Interviewer: The target is the C-deglycosylation enzyme beta subunit from Bacillota: MLEANVIQYRGFHNMEENGRIVGFQICVRSDYYRGIWLSQLRPGKVVVDGVTYPKEQVHWEINHREYTVEELAEASDAFWRITDVAALKIYQEGGLAQGFHDVSVRFAASCSYMPPFLDQFDENGDSCSFHGGTYTREHMVIV

The starting minibinder has 63 residues: GRQEAIRAFHRMRKALDRGFKAIIDAMDPPDEELIERVQAAGDALMQSAWAEFLAFLKELDNQ

Predicted complex (target, then binder):
């Protein structure tokens, strides 16, 4: 059975290169019932224990390829299936401390078939026409 | 007004989207062919809902 939560329990860990912790990752599933083309993806920030990582610091690994936010905006032929997990990678020396963390991730996907003139935006800049928003999961564990 | 109707439609649309995803997530084990059939049903319903809503907005604009 697929894990229904957008923020996945599995895949939350520090990343290592040559024995040195270079950052951490958080895994997410799409919150749409369809697969989405990466051109539909609207990446946002990550917040961990109140510390904000702007979208430009978040690299998305989808289908074994790592994208910057600029590369996602230019991707036109990559597809993210509803059954697949994306890893959100944040490069920060030392990663996250061992123990519990509260995690928030913001992202959305544009709706297929949406006429642009029906788009509306709220006070936070989130489109009412997009599917997604802010997802939160408490007590995520770094081992 | 018109803007409030558009917002309400988007809220209903997102609730339906979540419902179709919940059907897929409840599969044990996941079945690719069945997932595609649920997605096709969702697409058909959503396209019909969009068409009806756009027709409603057009009629409202003509009154």
């Amino acid at each position: 059975m697929l894990e229904a939560n957008v923020i996945q329990y599995r895949g939350f860990h520090n990343m290592e290169e040559n024995g040195r912790i270079v950052g951490f990752q958080i895994c997410v599933r799409s919150d749409y019932y369809r697969g989405i083309w990466l051109s539909q993806l609207r990446p946002g920030k990550v917040v961990v224990d109140g510390v904000t990582y702007p979208k430009e610091q978040v690299h998305w690994e989808i289908n074994h390829r790592e994208y910057t936010v600029e590369e996602l905006a230019e991707a036109s032929d990559a597809f993210w299936r509803i059954t697949d997990v994306a890893a959100l990678k944040i490069y920060q020396e030392g990663g996250l401390a061992q123990g519990f963390h509260d995690v928030s991730v913001r992202f959305a996907a544009s709706c297929s078939y949406m006429p642009p003139f029906l788009d509306q935006f709220d006070e936070n800049g989130d489109s009412c026409s997009f599917h997604g928003g802010t997802y939160t999961r408490e007590h995520m564990v770094i081992v | 007004g018109r803007q409030e109707a558009i917002r309400a439609f988007h809220r209903m649309r997102k609730a339906l989207d979540r419902g179709f995803k919940a059907i897929i997530d409840a599969m044990d084990p996941p079945d690719e062919e069945l997932i595609e059939r649920v997605q096709a049903a969702g697409d058909a319903l959503m396209q019909s809902a969009w068409a009806e809503f756009l027709a409603f907005l057009k009629e409202l604009d003509n009154q």

Where do they meet?

Designer: Two binder helices lie against a site made mostly of loops, around target Arg29 to Arg34, Ile82, Tyr113 to Gln120, and Cys128 to Gly132. Every structure here is modeled, and every effect on binding is predicted rather than measured. Each candidate builds on the best design so far, the baseline.

Interviewer: Binder Asp43 hydrogen-bonds to target Tyr33 and forms a salt bridge with Arg34. What does p.Asp43Pro do?

Designer: Predicted binding is improved, making this the baseline. Proline rests against both target residues, so packing may compensate for the lost polar bonds.

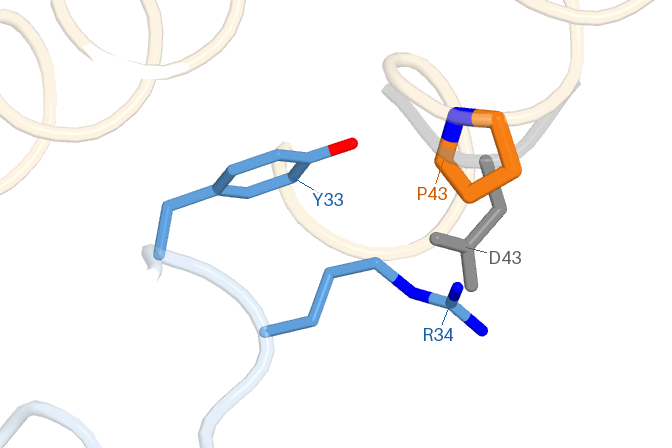
p.Asp43Pro beside target Tyr33 and Arg34, with the old side chain gray, the new orange and target residues blue. The close-ups each come from a single predicted structure, whose polar contacts are dashed; the text counts only contacts that most of the models share.

Interviewer: What about p.Gln3Thr with p.Val38Leu? Gln3 hydrogen-bonds to target Gln120, and Val38 grazes target Tyr33.

Designer: The pair comes out behind in the prediction. Leu38 remains peripheral, while the shorter Thr3 loses the hydrogen bond, a plausible cause.

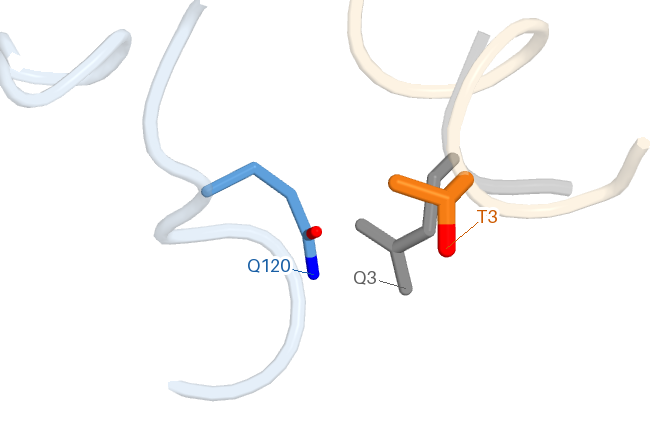
p.Gln3Thr beside target Gln120.

Interviewer: And p.Lys21Arg? The lysine bonds to the backbone of target Ala4 and touches Asp31 and Ile82, near positively charged Arg29.

Designer: Predicted binding is weaker. Arginine adds a salt bridge to target Asp31, but other binder residues lose packing on target Met1, Leu2 and Ala4, perhaps outweighing it.

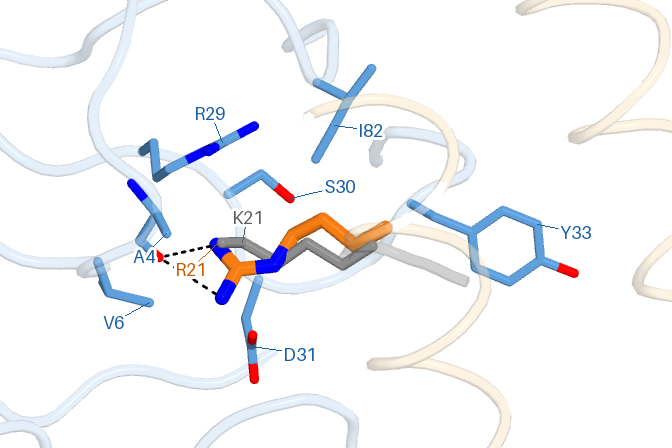
p.Lys21Arg among target Ala4, Arg29, Asp31 and Ile82.

Interviewer: Take p.Asp28Trp, p.Pro30Ile, p.Trp50Leu and p.Leu54Tyr. The old residues touch, respectively, target Met1, Leu2, the Met114/Pro115/Leu118 patch, and Phe117.

Designer: Predicted binding is greatly reduced. Trp28 and Tyr54 find packing, but Ile30 loses contact and Leu50 only skims the patch. Leucine may lack the reach, though its effect is not isolated.

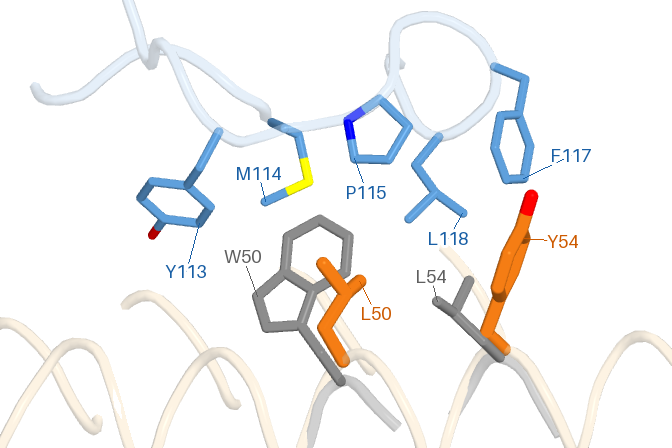
p.Trp50Leu and p.Leu54Tyr beside target Met114, Pro115, Phe117 and Leu118.

Interviewer: How about p.Lys14Asn, p.Met27Phe, p.Gly42Phe and p.Trp50Met? Lys14 bonds to target Cys128's backbone, Met27 and Gly42 hardly engage, and Trp50 covers that hydrophobic patch.

Designer: This scores below the baseline. Met50 still covers the patch and Phe42 meets target Tyr33, but Asn14 and Phe27 have no lasting contact. Losing lysine's bond may contribute.

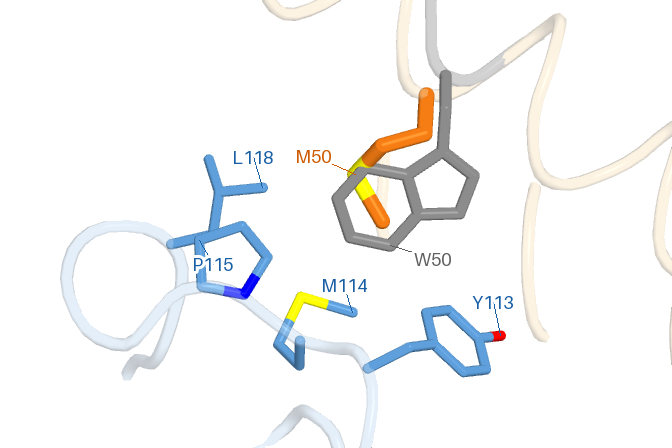
p.Trp50Met beside target Tyr113, Met114, Pro115 and Leu118.

Interviewer: And p.Asp25Pro with p.Asp28Gln? Asp25 forms a salt bridge with target Arg29, and Asp28 touches target Met1.

Designer: The candidate falls far behind in the prediction, with no reliable placement. Proline removes the charge and may disturb the first helix.

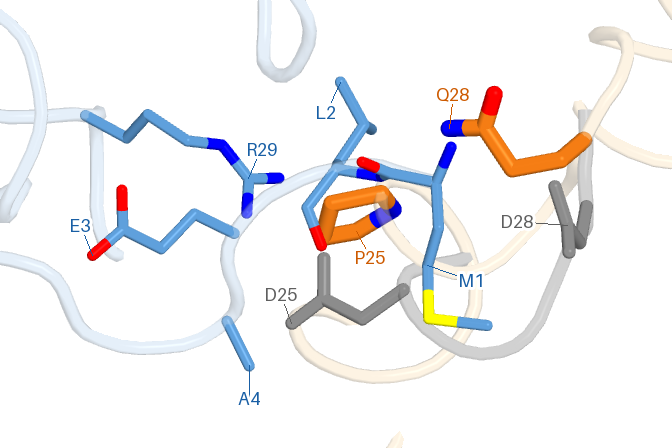
p.Asp25Pro and p.Asp28Gln overlaid on the baseline pose, near target Met1, Ala4 and Arg29.

Interviewer: Consider p.Leu16His, p.Phe20Ile, p.Lys21Arg and p.Pro43Asp. Leu16 has no steady partner, Phe20 and Pro43 touch target Tyr33, and Lys21 contacts target Ala4, Asp31 and Ile82.

Designer: Predicted binding is stronger, and all four enter the baseline. Arg21 now hydrogen-bonds to the backbones of target Ser30, Tyr32 and Ile82, whose carbonyls plausibly suit its multiple donors. Asp43 regains its polar bonds, Ile20 lies against target Tyr33, and His16 brushes that ring. Arg21 and Asp43 are each disfavored in the single comparisons, so context seems to matter.

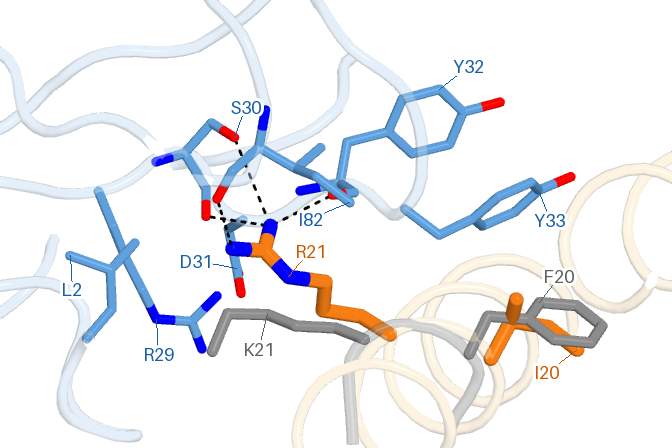
p.Lys21Arg and p.Phe20Ile among target Ser30, Tyr32, Tyr33 and Ile82.

Interviewer: What of p.Arg7Trp, p.Lys14Arg, p.Asp25Ser and p.Gln39Tyr? Arg7 lacks a steady contact, Asp25 pairs with target Arg29, and Lys14 and Gln39 bond to the target backbone at Ser127 and Tyr33, respectively.

Designer: Predicted binding is much weaker, and the pose is uncertain. Changing several polar anchors together may be responsible.

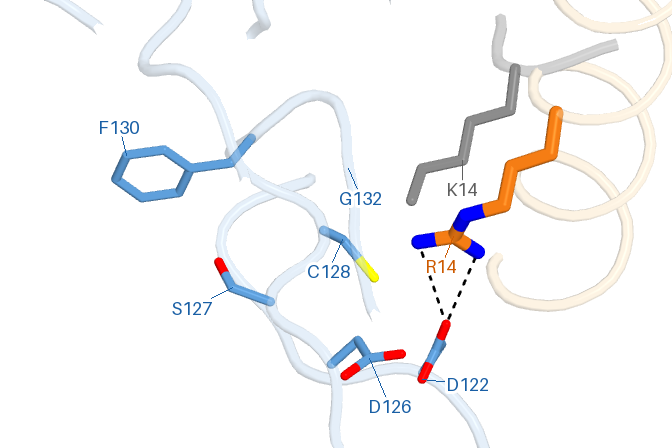
p.Lys14Arg near target Ser127, Cys128 and Phe130.

Interviewer: And p.Ile6Val with p.Arg21Met? Ile6 rests on target Leu118, while Arg21 holds its backbone network.

Designer: They score far below the baseline. Val6 scarcely reaches that leucine, and Met21 keeps packing on target Tyr33 and Ile82 but loses the hydrogen bonds. Either loss could matter.

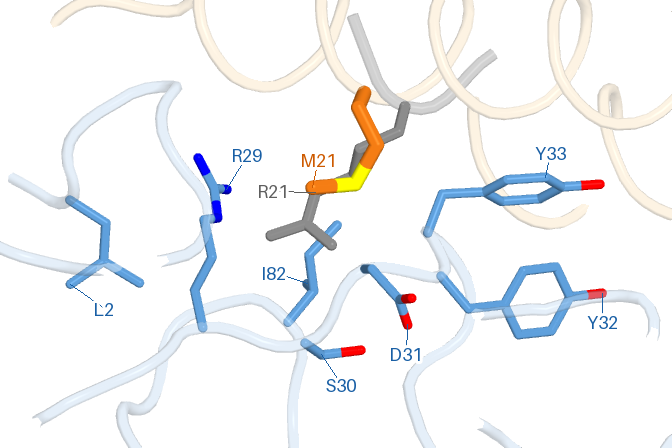
p.Arg21Met among target Ser30, Tyr32, Tyr33 and Ile82.

Interviewer: What about p.Arg7Lys with p.Trp50Met? Arg7 has no regular partner, and Trp50 covers target Tyr113, Met114, Pro115 and Leu118.

Designer: This comes out ahead in the prediction and becomes the baseline. Met50 keeps those contacts, and Lys7 grazes target Gln120. Binder Lys14 gains bonds to the backbones of target Cys128 and Phe130. Flexible methionine may let the helices settle, but neither substitution can take sole credit.

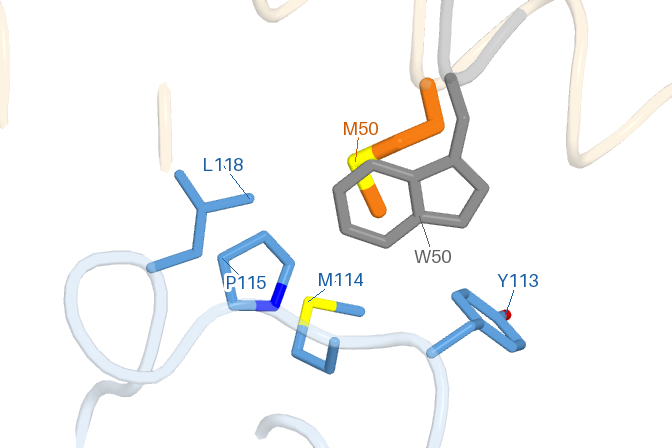
p.Trp50Met against target Tyr113, Met114, Pro115 and Leu118.

Interviewer: Take p.Gln3Tyr, p.Arg13Pro, p.Arg21Glu and p.Leu57His. Gln3 bonds to target Gln120, Arg13 touches target Met114 and Ser129, Arg21 has its network, and Leu57 skims target Phe117 and Leu118.

Designer: Predicted binding is sharply reduced, with no dependable pose. Proline could break the helix, and glutamate cannot donate arginine's hydrogen bonds.

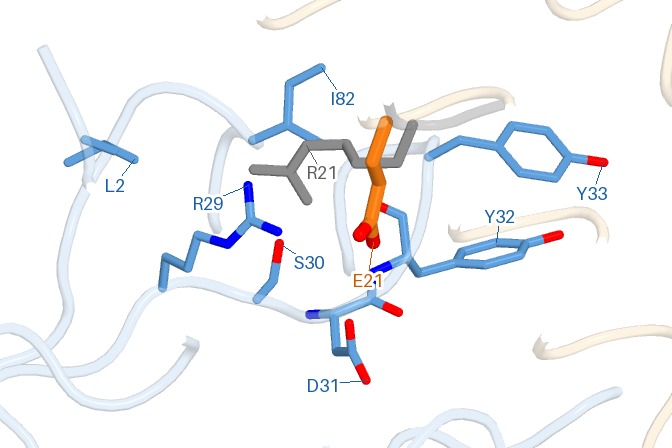
p.Arg21Glu overlaid on the baseline pose, near target Arg29, Ser30 and Asp31.

Interviewer: And p.Gln39Asp alone? The glutamine bonds to target Tyr33's backbone and lies against Tyr33 and Arg34.

Designer: It scores far below the baseline. The binder docks differently, with Asp39 forming salt bridges to target Arg10 and Arg29. Shorter and lacking an amide donor, aspartate probably cannot sustain the original contact.

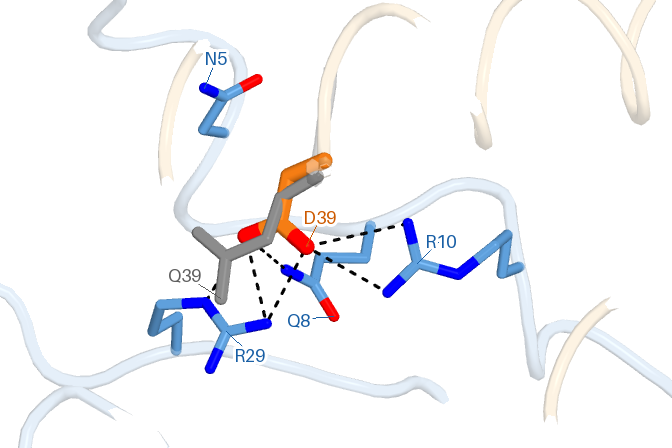
p.Gln39Asp with the binders overlaid, near target Gln8, Arg10 and Arg29.

Interviewer: How about p.Ile6His, p.Arg21His, p.Gln39Met and p.Gly42Glu? Ile6 touches target Leu118 and Gln120, and the others all contact target Tyr33.

Designer: Predicted binding is far weaker. No trustworthy pose explains it, though losing the hydrogen bonds of binder Arg21 and Gln39 is a possible cause.

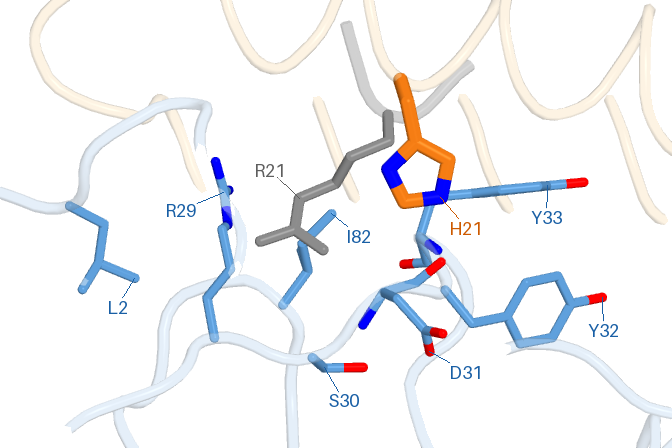
p.Arg21His near target Ser30, Tyr32, Tyr33 and Ile82.

Interviewer: Consider p.Lys7Ser, p.Gln39Tyr, p.Asp43Ala and p.Leu57Trp. Lys7 and Leu57 make glancing contacts, while Gln39 and Asp43 engage target Tyr33 and Arg34.

Designer: The candidate lands far behind in the prediction, its placement unresolved. Removing the amide and the salt bridge probably loosens the hold on that loop.

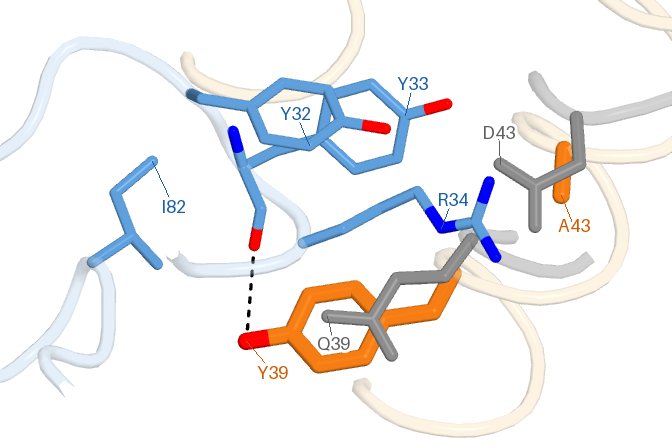
p.Gln39Tyr and p.Asp43Ala beside target Tyr33 and Arg34.

Interviewer: What of p.Arg13Leu, p.Ile20Trp, p.Arg21Asp and p.Met50Leu? Arg13 and Met50 both touch target Met114, and Ile20 and Arg21 both touch target Tyr33.

Designer: Predicted binding is greatly reduced, and no clear pose emerges. Asp21 cannot reproduce arginine's bonds and might repel target Asp31, but the other substitutions may contribute.

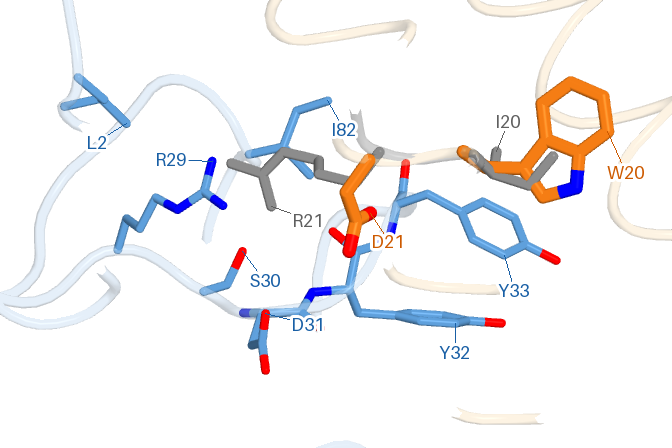
p.Arg21Asp and p.Ile20Trp overlaid on the baseline pose, near target Asp31, Tyr33 and Ile82.

Interviewer: And p.Ile6Val with p.Phe9Gln? Ile6 sits against target Leu118 and Gln120, and Phe9 brushes the same leucine.

Designer: They score far below the baseline. Val6 retains only target Gln120, Gln9 has no stable contact, and binder His10 loses its bond to target Leu118's backbone. Less hydrophobic bulk may unsettle this end of the helix.

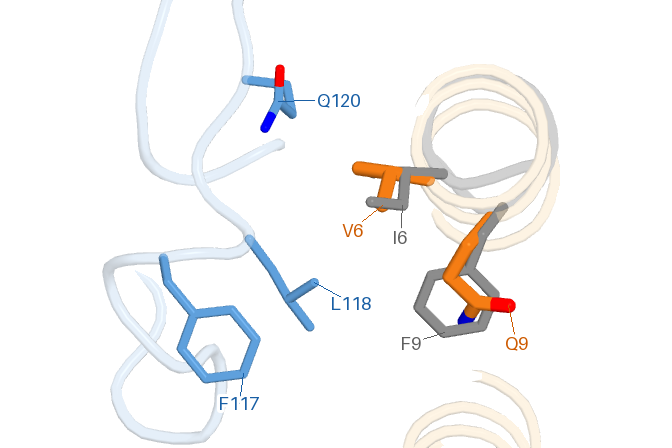
p.Ile6Val and p.Phe9Gln near target Phe117, Leu118 and Gln120.

Interviewer: Which design ranks best overall?

Designer: The one carrying p.Arg7Lys, p.Leu16His, p.Phe20Ile, p.Lys21Arg and p.Trp50Met, with Asp43 restored. Its predicted binding is far stronger than the starting design's, and its interface is confidently modeled.

Its sequence is: GRQEAIKAFHRMRKAHDRGIRAIIDAMDPPDEELIERVQAAGDALMQSAMAEFLAFLKELDNQ

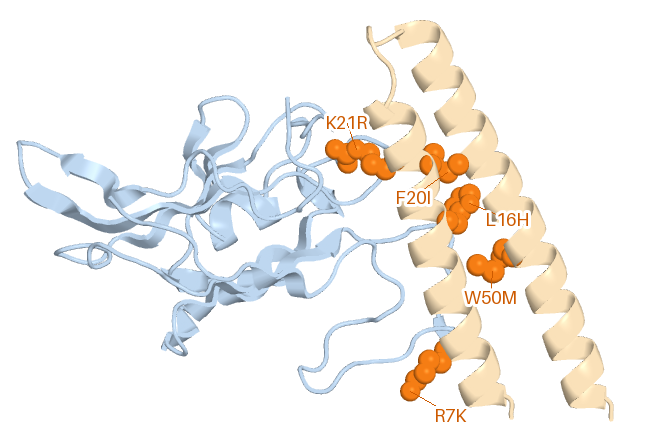
The whole complex, with the target pale blue, the binder pale orange and side chains that differ from the start as orange spheres.

Interviewer: What does this target want from a binder?

Designer: The predictions favor long hydrogen-bond donors facing its loop backbones: binder Lys14, Gln39 and, alongside its accompanying substitutions, Arg21. Binder Asp25 and Asp43 complement target Arg29 and Arg34, although proline also serves at 43 in the starting context. Binder Gln3 supplies an amide for target Gln120.

They also favor hydrophobic side chains with enough reach: Ile20 on target Tyr33, Ile6 on target Leu118, and Met50 across the patch around target Met114.

Candidates fare poorly with aspartate at binder position 39, and in combinations that replace the established Arg21, shorten position 6, put leucine at 50, or introduce proline into the first helix. Of these, only the aspartate's effect is isolated.